# Fitting a minibinder to an ACB domain

The surface we are looking at belongs to an ACB domain-containing protein. It is made of two stretches of helix and an adjoining loop, with exposed hydrophobic side chains bordered by polar and charged ones. A helical minibinder of 67 residues was modelled across it. Every structure and every effect on binding described here was computed, and none was measured.

The target: MTLVQKFDKAVLVINNLPKDSSYAPSNSEKLIFYSNYKQATEGPCNTKRPGMLDFVGKSKWDTWDGLKDISKDKAMQNYIDALISVMDKIPDSDYKKSFLACE

The starting binder: SPLSPIGRALLRRYRAIRRRYPDPAVDRVFRENLRIGLEAAREGDVAFARFGVAHLDEVARRLAARQ

Here is the predicted structure of the unmutated complex.
């Protein structure tokens, strides 16, 4: 399975957590997933930093911008690694099974 | 239960901003920012709570510079 295919499956796991899941990512975990997803799909941060009053928006932007010029492939791997680090907490699903079946 | 050190830091910054800028519309925004930061601190998400402290410090600096 290619890195891109494994990354795509990892994104599906996170985006399809069961509604009554015992696992809800922390804000720091969300920032890791968000920033690496943006870097993997769009490359280094290329938008204006959000306005002064936008706490959550600024935290998202700063986390993405902080990845600097890491490659899209490195960001894909970072996303996958972050998912693996919380895998024990994620309830079983068809998406989790599909990801874990990857080579 | 007692606030963690980062939780106390968040509360101090919010109170200073509210005291100096008591406009209800402004206060509503910073109460929400405080709520999010304190929840992170209570859950042990220190890295994200630190974003909250940095945010409130930046806001205080920028508001002071506009006077």
């Amino acid at each position: 399975m290619t890195l891109v295919q494994k990354f795509d499956k990892a994104v599906l796991v996170i985006n399809n957590l069961p509604k009554d899941s015992s696992y809800a990512p922390s804000n720091s975990e969300k920032l890791i997933f968000y920033s690496n997803y943006k870097q993997a799909t769009e490359g280094p941060c290329n938008t204006k930093r959000p306005g002064m009053l936008d706490f959550v928006g600024k935290s998202k932007w700063d986390t993405w911008d902080g990845l600097k010029d890491i490659s899209k492939d490195k960001a894909m791997q970072n996303y996958i690694d972050a998912l693996i680090s919380v895998m024990d907490k994620i309830p079983d699903s068809d998406y989790k099974k599909s990801f874990l079946a990857c080579e | 239960s007692p606030l963690s050190p980062i939780g106390r830091a968040l509360l101090r910054r919010y109170r200073a901003i509210r005291r100096r800028y008591p406009d209800p519309a402004v206060d509503r925004v910073f109460r929400e920012n405080l709520r999010i930061g304190l929840e992170a601190a209570r859950e042990g998400d220190v890295a994200f709570a630190r974003f909250g402290v940095a945010h409130l410090d930046e806001v205080a600096r920028r508001l002071a510079a506009r006077q």

In the starting model, the binder's helix 2 laid V29 and F30 against target L53, and N33 and I36 against target F55. Binder D45, in a loop, met target N27 and S28. Helix 3 then crossed the site, presenting F48, F51, H55, E58 and R62. Each step made one mutation in the best design so far, which I will call the baseline.

## Around target F55 and K58

We began with G52L, in the binder's helix 3. Next to the baseline, this variant was predicted to bind worse. The glycine had only grazed target F55, and with leucine the binder could not be placed with confidence. Perhaps the larger side chain took up room that the target's ring needed, but there was no reliable structure to confirm that.

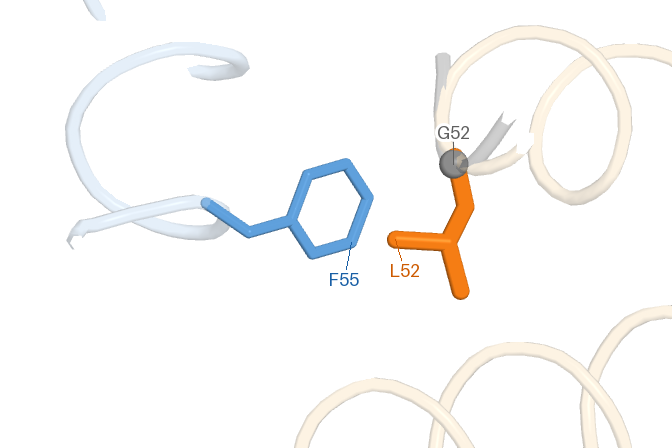
Binder mutation G52L beside target F55, with the old side chain in gray, the new one in orange and target residues in blue. Each close-up shows one of several predicted models, with close polar atoms joined by dashes; only those that persist from model to model count as bonds in the text.

The next step, E58W in the same helix, brought a large loss of predicted affinity. The glutamate had formed salt bridges with target R49 and K58. The tryptophan variant gave no trustworthy arrangement of the complex, so we can only infer that those positive groups missed their negative partner.

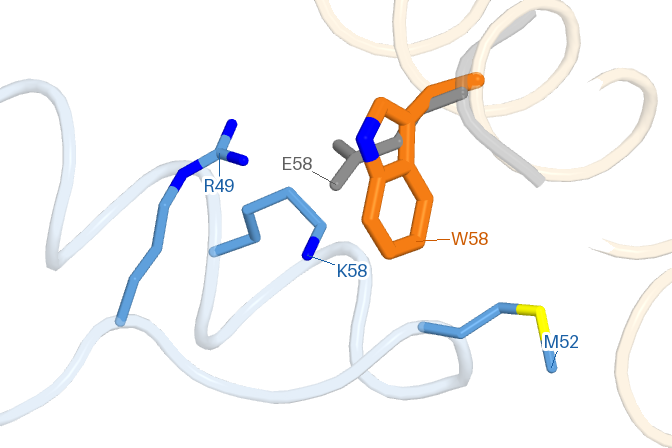
Binder mutation E58W, with target R49, M52 and K58.

For N33Y, in helix 2, computed binding was weaker than the baseline's. The tyrosine still rested on target F55 and added hydrogen bonds to target K58 and the backbone of M52. But binder H55 left target L53 and traded its hydrogen bond with K58 for one with target S59. The new bonds seem to have come at a neighbour's expense.

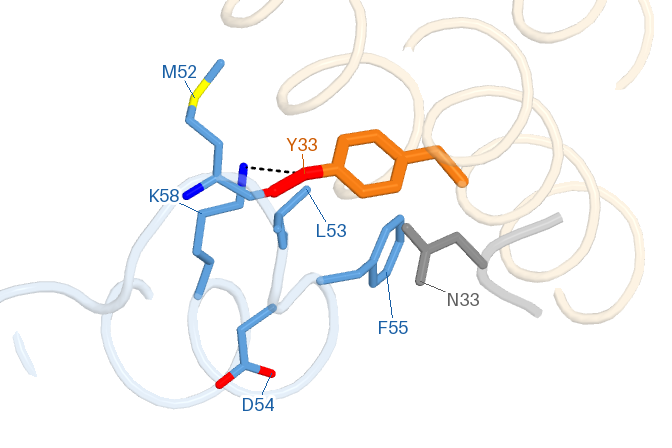
Binder mutation N33Y, with target M52 through F55 and K58.

## Across the target's helices

Then came F51R, in helix 3, and this variant was predicted to bind far better than the baseline. Phenylalanine had lain against target L31 and S59. Arginine kept the L31 contact, leaned on target F55 and made a hydrogen bond to target T63.

Think of arginine as a long, partly greasy stem with a polar tip. That combination plausibly suited a spot where hydrophobic side chains sat near a hydroxyl group. F51R was carried forward.

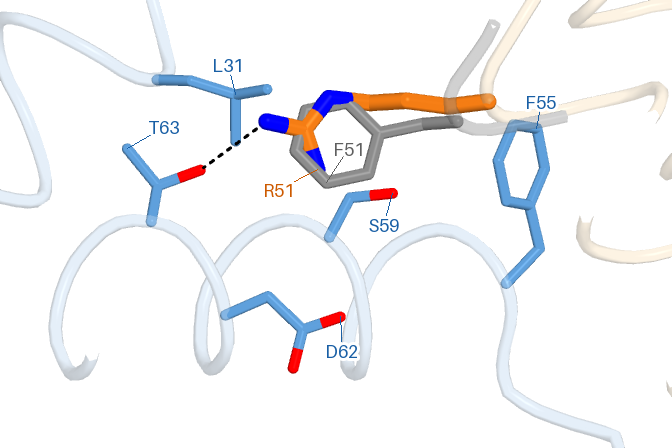
Binder mutation F51R, with target L31, F55, S59, D62 and T63.

One turn along the helix, H55Q led to a loss of predicted affinity. Histidine had nestled among target L53, F55 and K58, with a hydrogen bond to K58. Glutamine kept that bond and the F55 contact, and also bonded to the backbone of target M52. However, it no longer packed against L53 or K58, and binder F30 came off L53 as well. The ring's fit apparently mattered more than an added hydrogen bond.

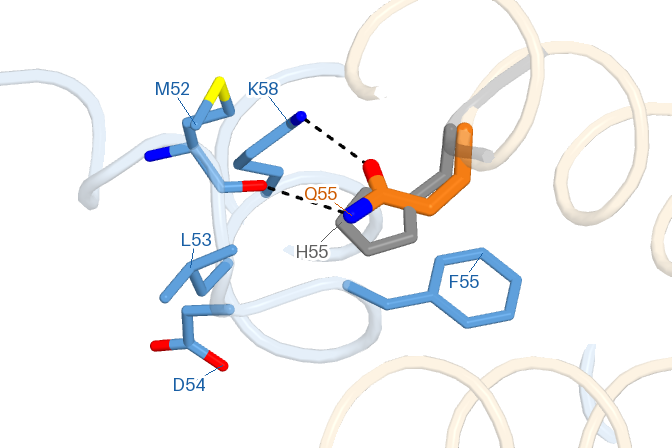
Binder mutation H55Q, with target M52 through F55 and K58.

With R51V, modelled binding was much weaker than the baseline's. The short, branched valine only brushed target F55 and S59, giving up arginine's contact with L31 and its bond to T63. Hydrophobic character alone seemed a poor substitute for reach and a polar tip.

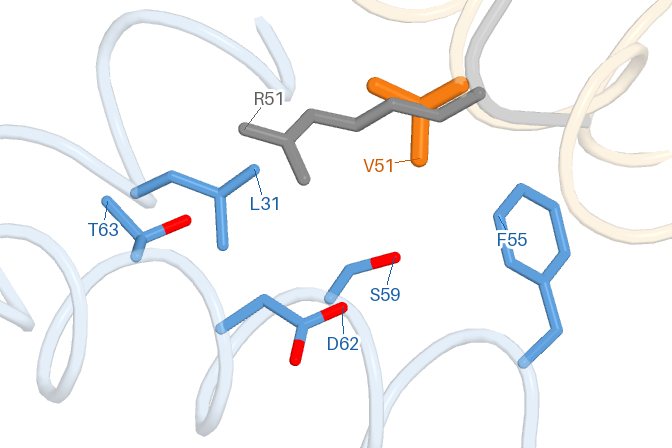
Binder mutation R51V, with target L31, F55, S59, D62 and T63.

N33Y was then tried with R51 in place, and the variant was predicted to bind far worse than the baseline. Tyrosine again bonded to target K58 and the M52 backbone, and binder H55 gained a bond to target S59. Meanwhile, binder F30 and H55 lost target L53, and binder R51 lost target F55. I read this as a bulky ring unsettling the packing around it.

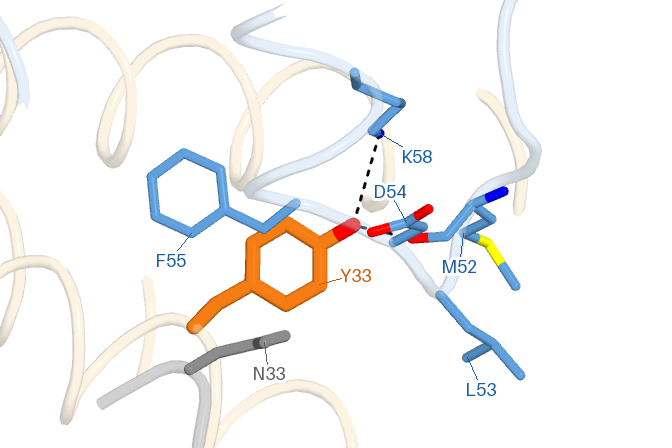
Binder mutation N33Y, shown with target M52, L53, D54, F55 and K58.

## The target's loop and its neighbours

Toward the end of helix 3, R62E gave a gain in predicted affinity. Both side chains rested on target M52, so the direct contacts did not explain it. One clue was that, in the starting model, binder R62 had sat close to the like charge of target R49. Removing a positive charge may have eased repulsion, even though the glutamate made no salt bridge. R62E joined F51R in the baseline.

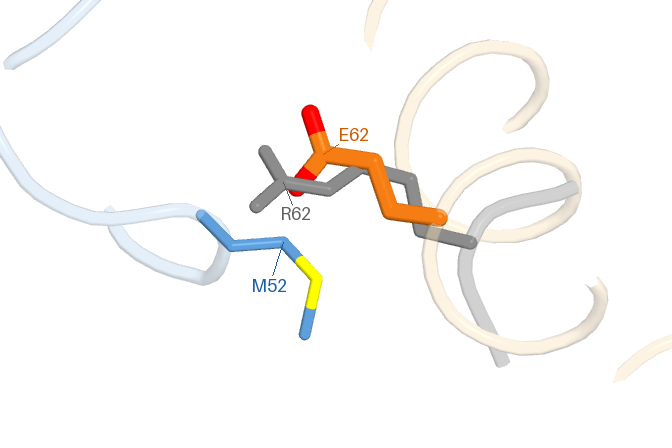
Binder mutation R62E beside target M52.

On this background, the E58W variant's computed binding was much weaker than the baseline's. This time there was a structure to inspect. Tryptophan lay against target G51, M52 and K58, but the salt bridges to R49 and K58 were gone. Binder H55 shifted to target M52, losing L53 and its bond to K58, and binder F30 also lost L53. The added packing evidently could not repay those losses.

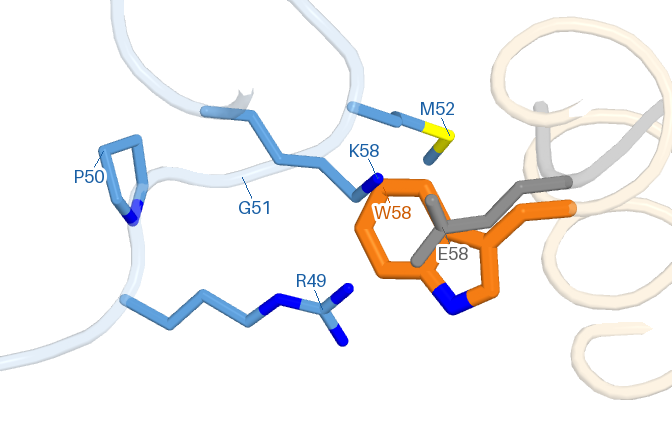
Binder mutation E58W, with target R49 through M52 and K58.

Over on helix 2, I36Y produced a large drop in predicted affinity. Isoleucine had touched target F55, while tyrosine touched both F55 and V56. The contacts offered no explanation, though a long ring with a hydroxyl may simply have fitted less comfortably than a compact aliphatic group.

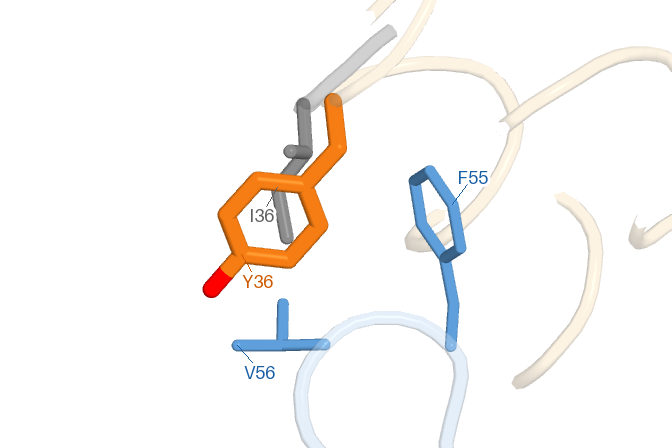
Binder mutation I36Y, with target F55 and V56.

Next was H55M, in helix 3. Compared with the baseline, it was expected to bind far worse. Methionine stayed against target F55 and K58 but made no hydrogen bond to the lysine, and both it and binder F30 were out of contact with target L53. So a polar replacement and a hydrophobic one had each lost L53, suggesting that histidine's flat, polar ring did something neither flexible chain could.

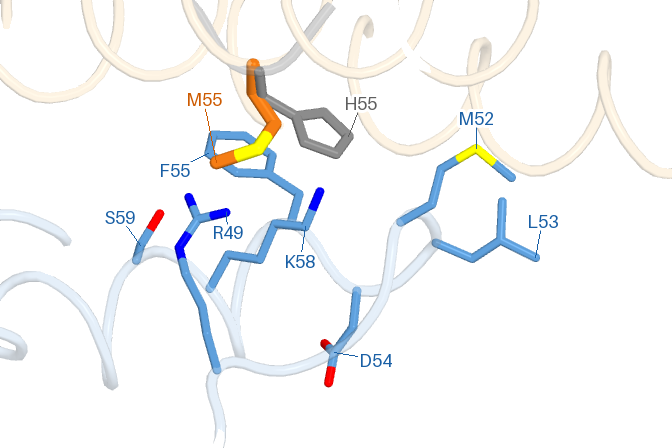
Binder mutation H55M, with target R49, M52 through F55, K58 and S59.

For V59F, a turn further along, modelled binding was much weaker than the baseline's. Valine had sat on target M52, and phenylalanine reached L53 as well. But look at the neighbours: binder F30 and H55 lost L53, and binder L63 lost M52. The ring appeared to win its contact by crowding others out.

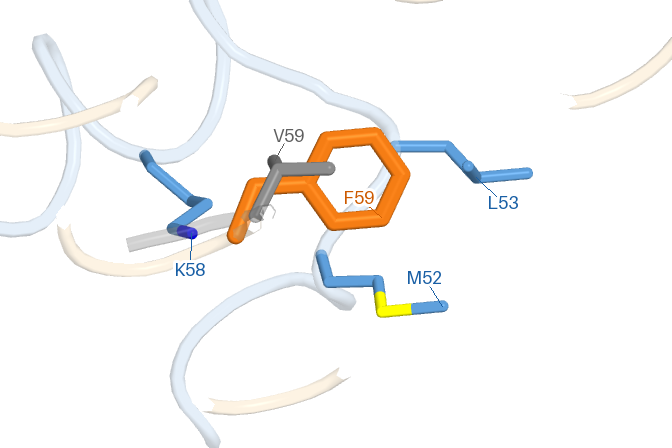
Binder mutation V59F, with target M52, L53 and K58.

At the same position, V59W meant a large loss of predicted affinity. Tryptophan also spanned target M52 and L53, and binder F30 and H55 again lost L53. This time binder N33 came away from target F55 too. Both aromatic variants pointed to a space better suited to a small side chain.

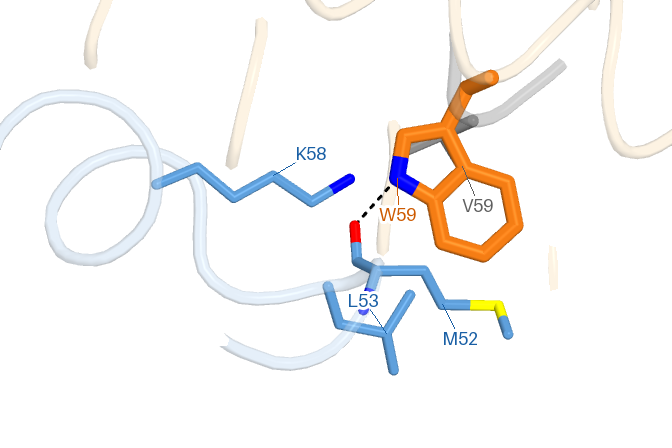
Binder mutation V59W, with target M52, L53 and K58.

## Target N27, S28 and L53

In the binder's loop came D45Q, which was predicted to bind far worse than the baseline. Aspartate had made hydrogen bonds to the backbone of target N27 and S28, and to the S28 side chain. Glutamine lay against target S26 and N27 and bonded to N27's backbone and side chain, leaving S28 behind. The start of a helix exposes backbone NH groups, and a short, negatively charged side chain is well suited to capping them. That was probably the aspartate's role.

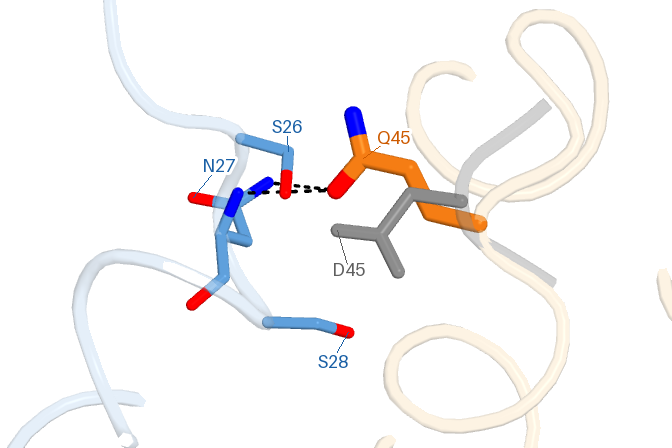
Binder mutation D45Q, with target S26, N27 and S28.

With F30L, in helix 2, computed binding was stronger than the baseline's. Leucine kept phenylalanine's contact with target L53, and binder V26 and V59 now reached that residue too. A smaller hydrophobic side chain may have let its neighbours close in around the target's leucine. F30L was kept, alongside F51R and R62E.

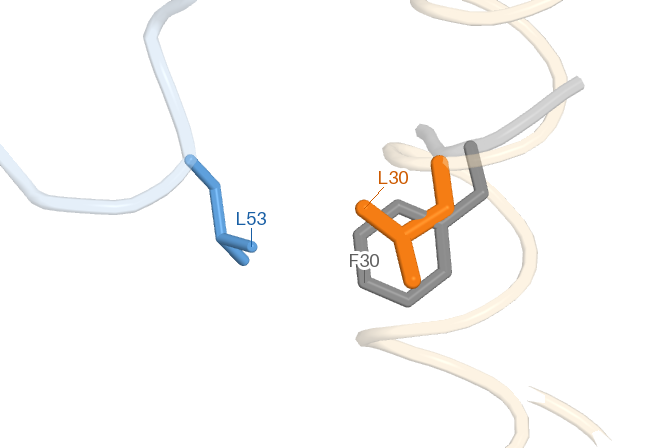
Binder mutation F30L beside target L53.

D45Q was then made with L30 present. Next to the new baseline, it was predicted to bind far worse. Glutamine again bonded to target N27 and gave up S28. Elsewhere, binder N33 gained a bond to the backbone of target L53, while binder H55 lost hold of target K58. The loss of S28 was common to both backgrounds, which supported the capping interpretation.

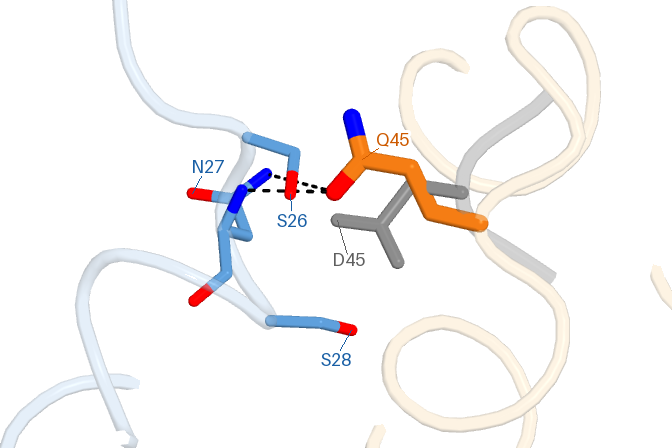
Binder mutation D45Q, shown with target S26 through S28.

## Target T63, M52 and F55

On the same baseline, R51V resulted in a loss of predicted affinity. Valine again skimmed target F55 and S59 without reaching L31 or T63, and binder H55 parted from target K58. Binder E62 formed a salt bridge with that lysine, and binder N33 bonded to the backbone of target L53. Those additions may explain why the penalty was milder than before.

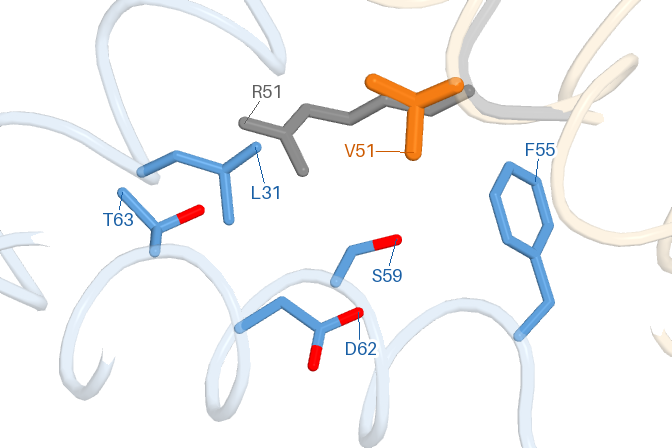
Binder mutation R51V, shown with target L31, F55, S59, D62 and T63.

For E62F, modelled binding was about level with the baseline's. Phenylalanine, like glutamate, rested on target M52. Binder E58 gained contact with that methionine, while binder L63 and R66 lost it. Since a neutral ring did about as well as an acid, the earlier gain here probably owed more to removing arginine than to adding a negative charge. The baseline kept E62.

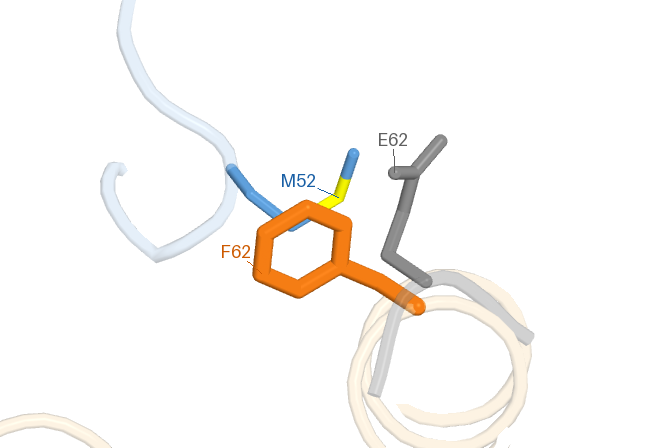
Binder mutation E62F beside target M52.

N33Y, now made alongside L30, was predicted to bind far worse than the baseline. Tyrosine stayed on target F55 and made its familiar bonds to K58 and the M52 backbone. Binder V26 and H55 lost target L53, and H55 lost its bond to K58. On every background, this tyrosine had separated binder H55 from target L53, a likely part of its cost.

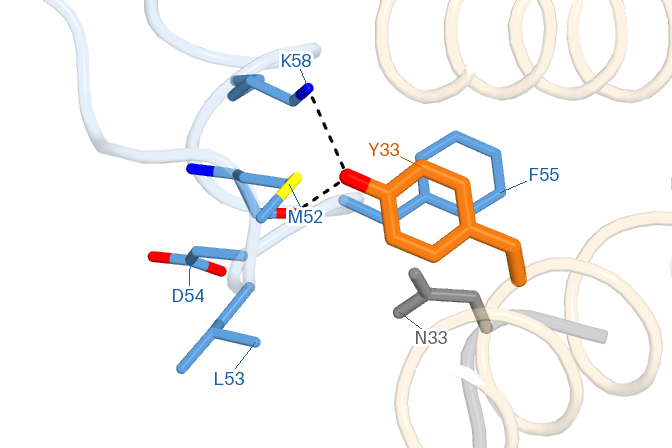
Binder mutation N33Y, with target K58 and the stretch from M52 to F55.

## The whole interface

The best design carried F30L, F51R and R62E. It was predicted to bind far better than the starting binder, and its interface was modelled with confidence.

Its sequence: SPLSPIGRALLRRYRAIRRRYPDPAVDRVLRENLRIGLEAAREGDVAFARRGVAHLDEVARELAARQ

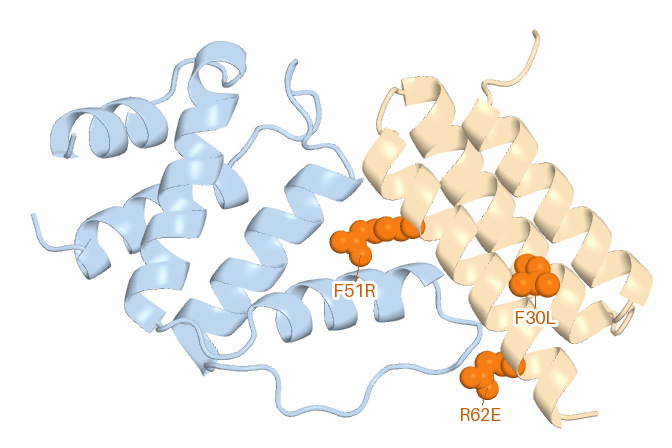
The whole final complex, with the target in pale blue, the binder in pale orange and the side chains that differ from the start as orange spheres.

So what did this target want from a binder? The predictions favored a close, uncrowded fit around target M52, L53 and F55. Binder V26, V29, L30 and V59 gathered around L53, while N33, I36 and F48 met F55. They favored modest side chains here: leucine at binder position 30, asparagine at 33, isoleucine at 36, glycine at 52 and valine at 59.

Around that core, they favored polar binder residues of particular length and shape: aspartate at 45 for target N27 and S28, arginine at 51 to reach target T63, histidine at 55 among target L53, F55 and K58, and glutamate at 58 for target R49 and K58. Binder position 62 accepted an acid or a neutral ring, and did less well with arginine.

By these predictions, the things to avoid were trading away those polar anchors and putting large rings at binder positions 33, 36, 58 or 59. Such rings made new contacts of their own, but often cost their neighbours a hold on target L53.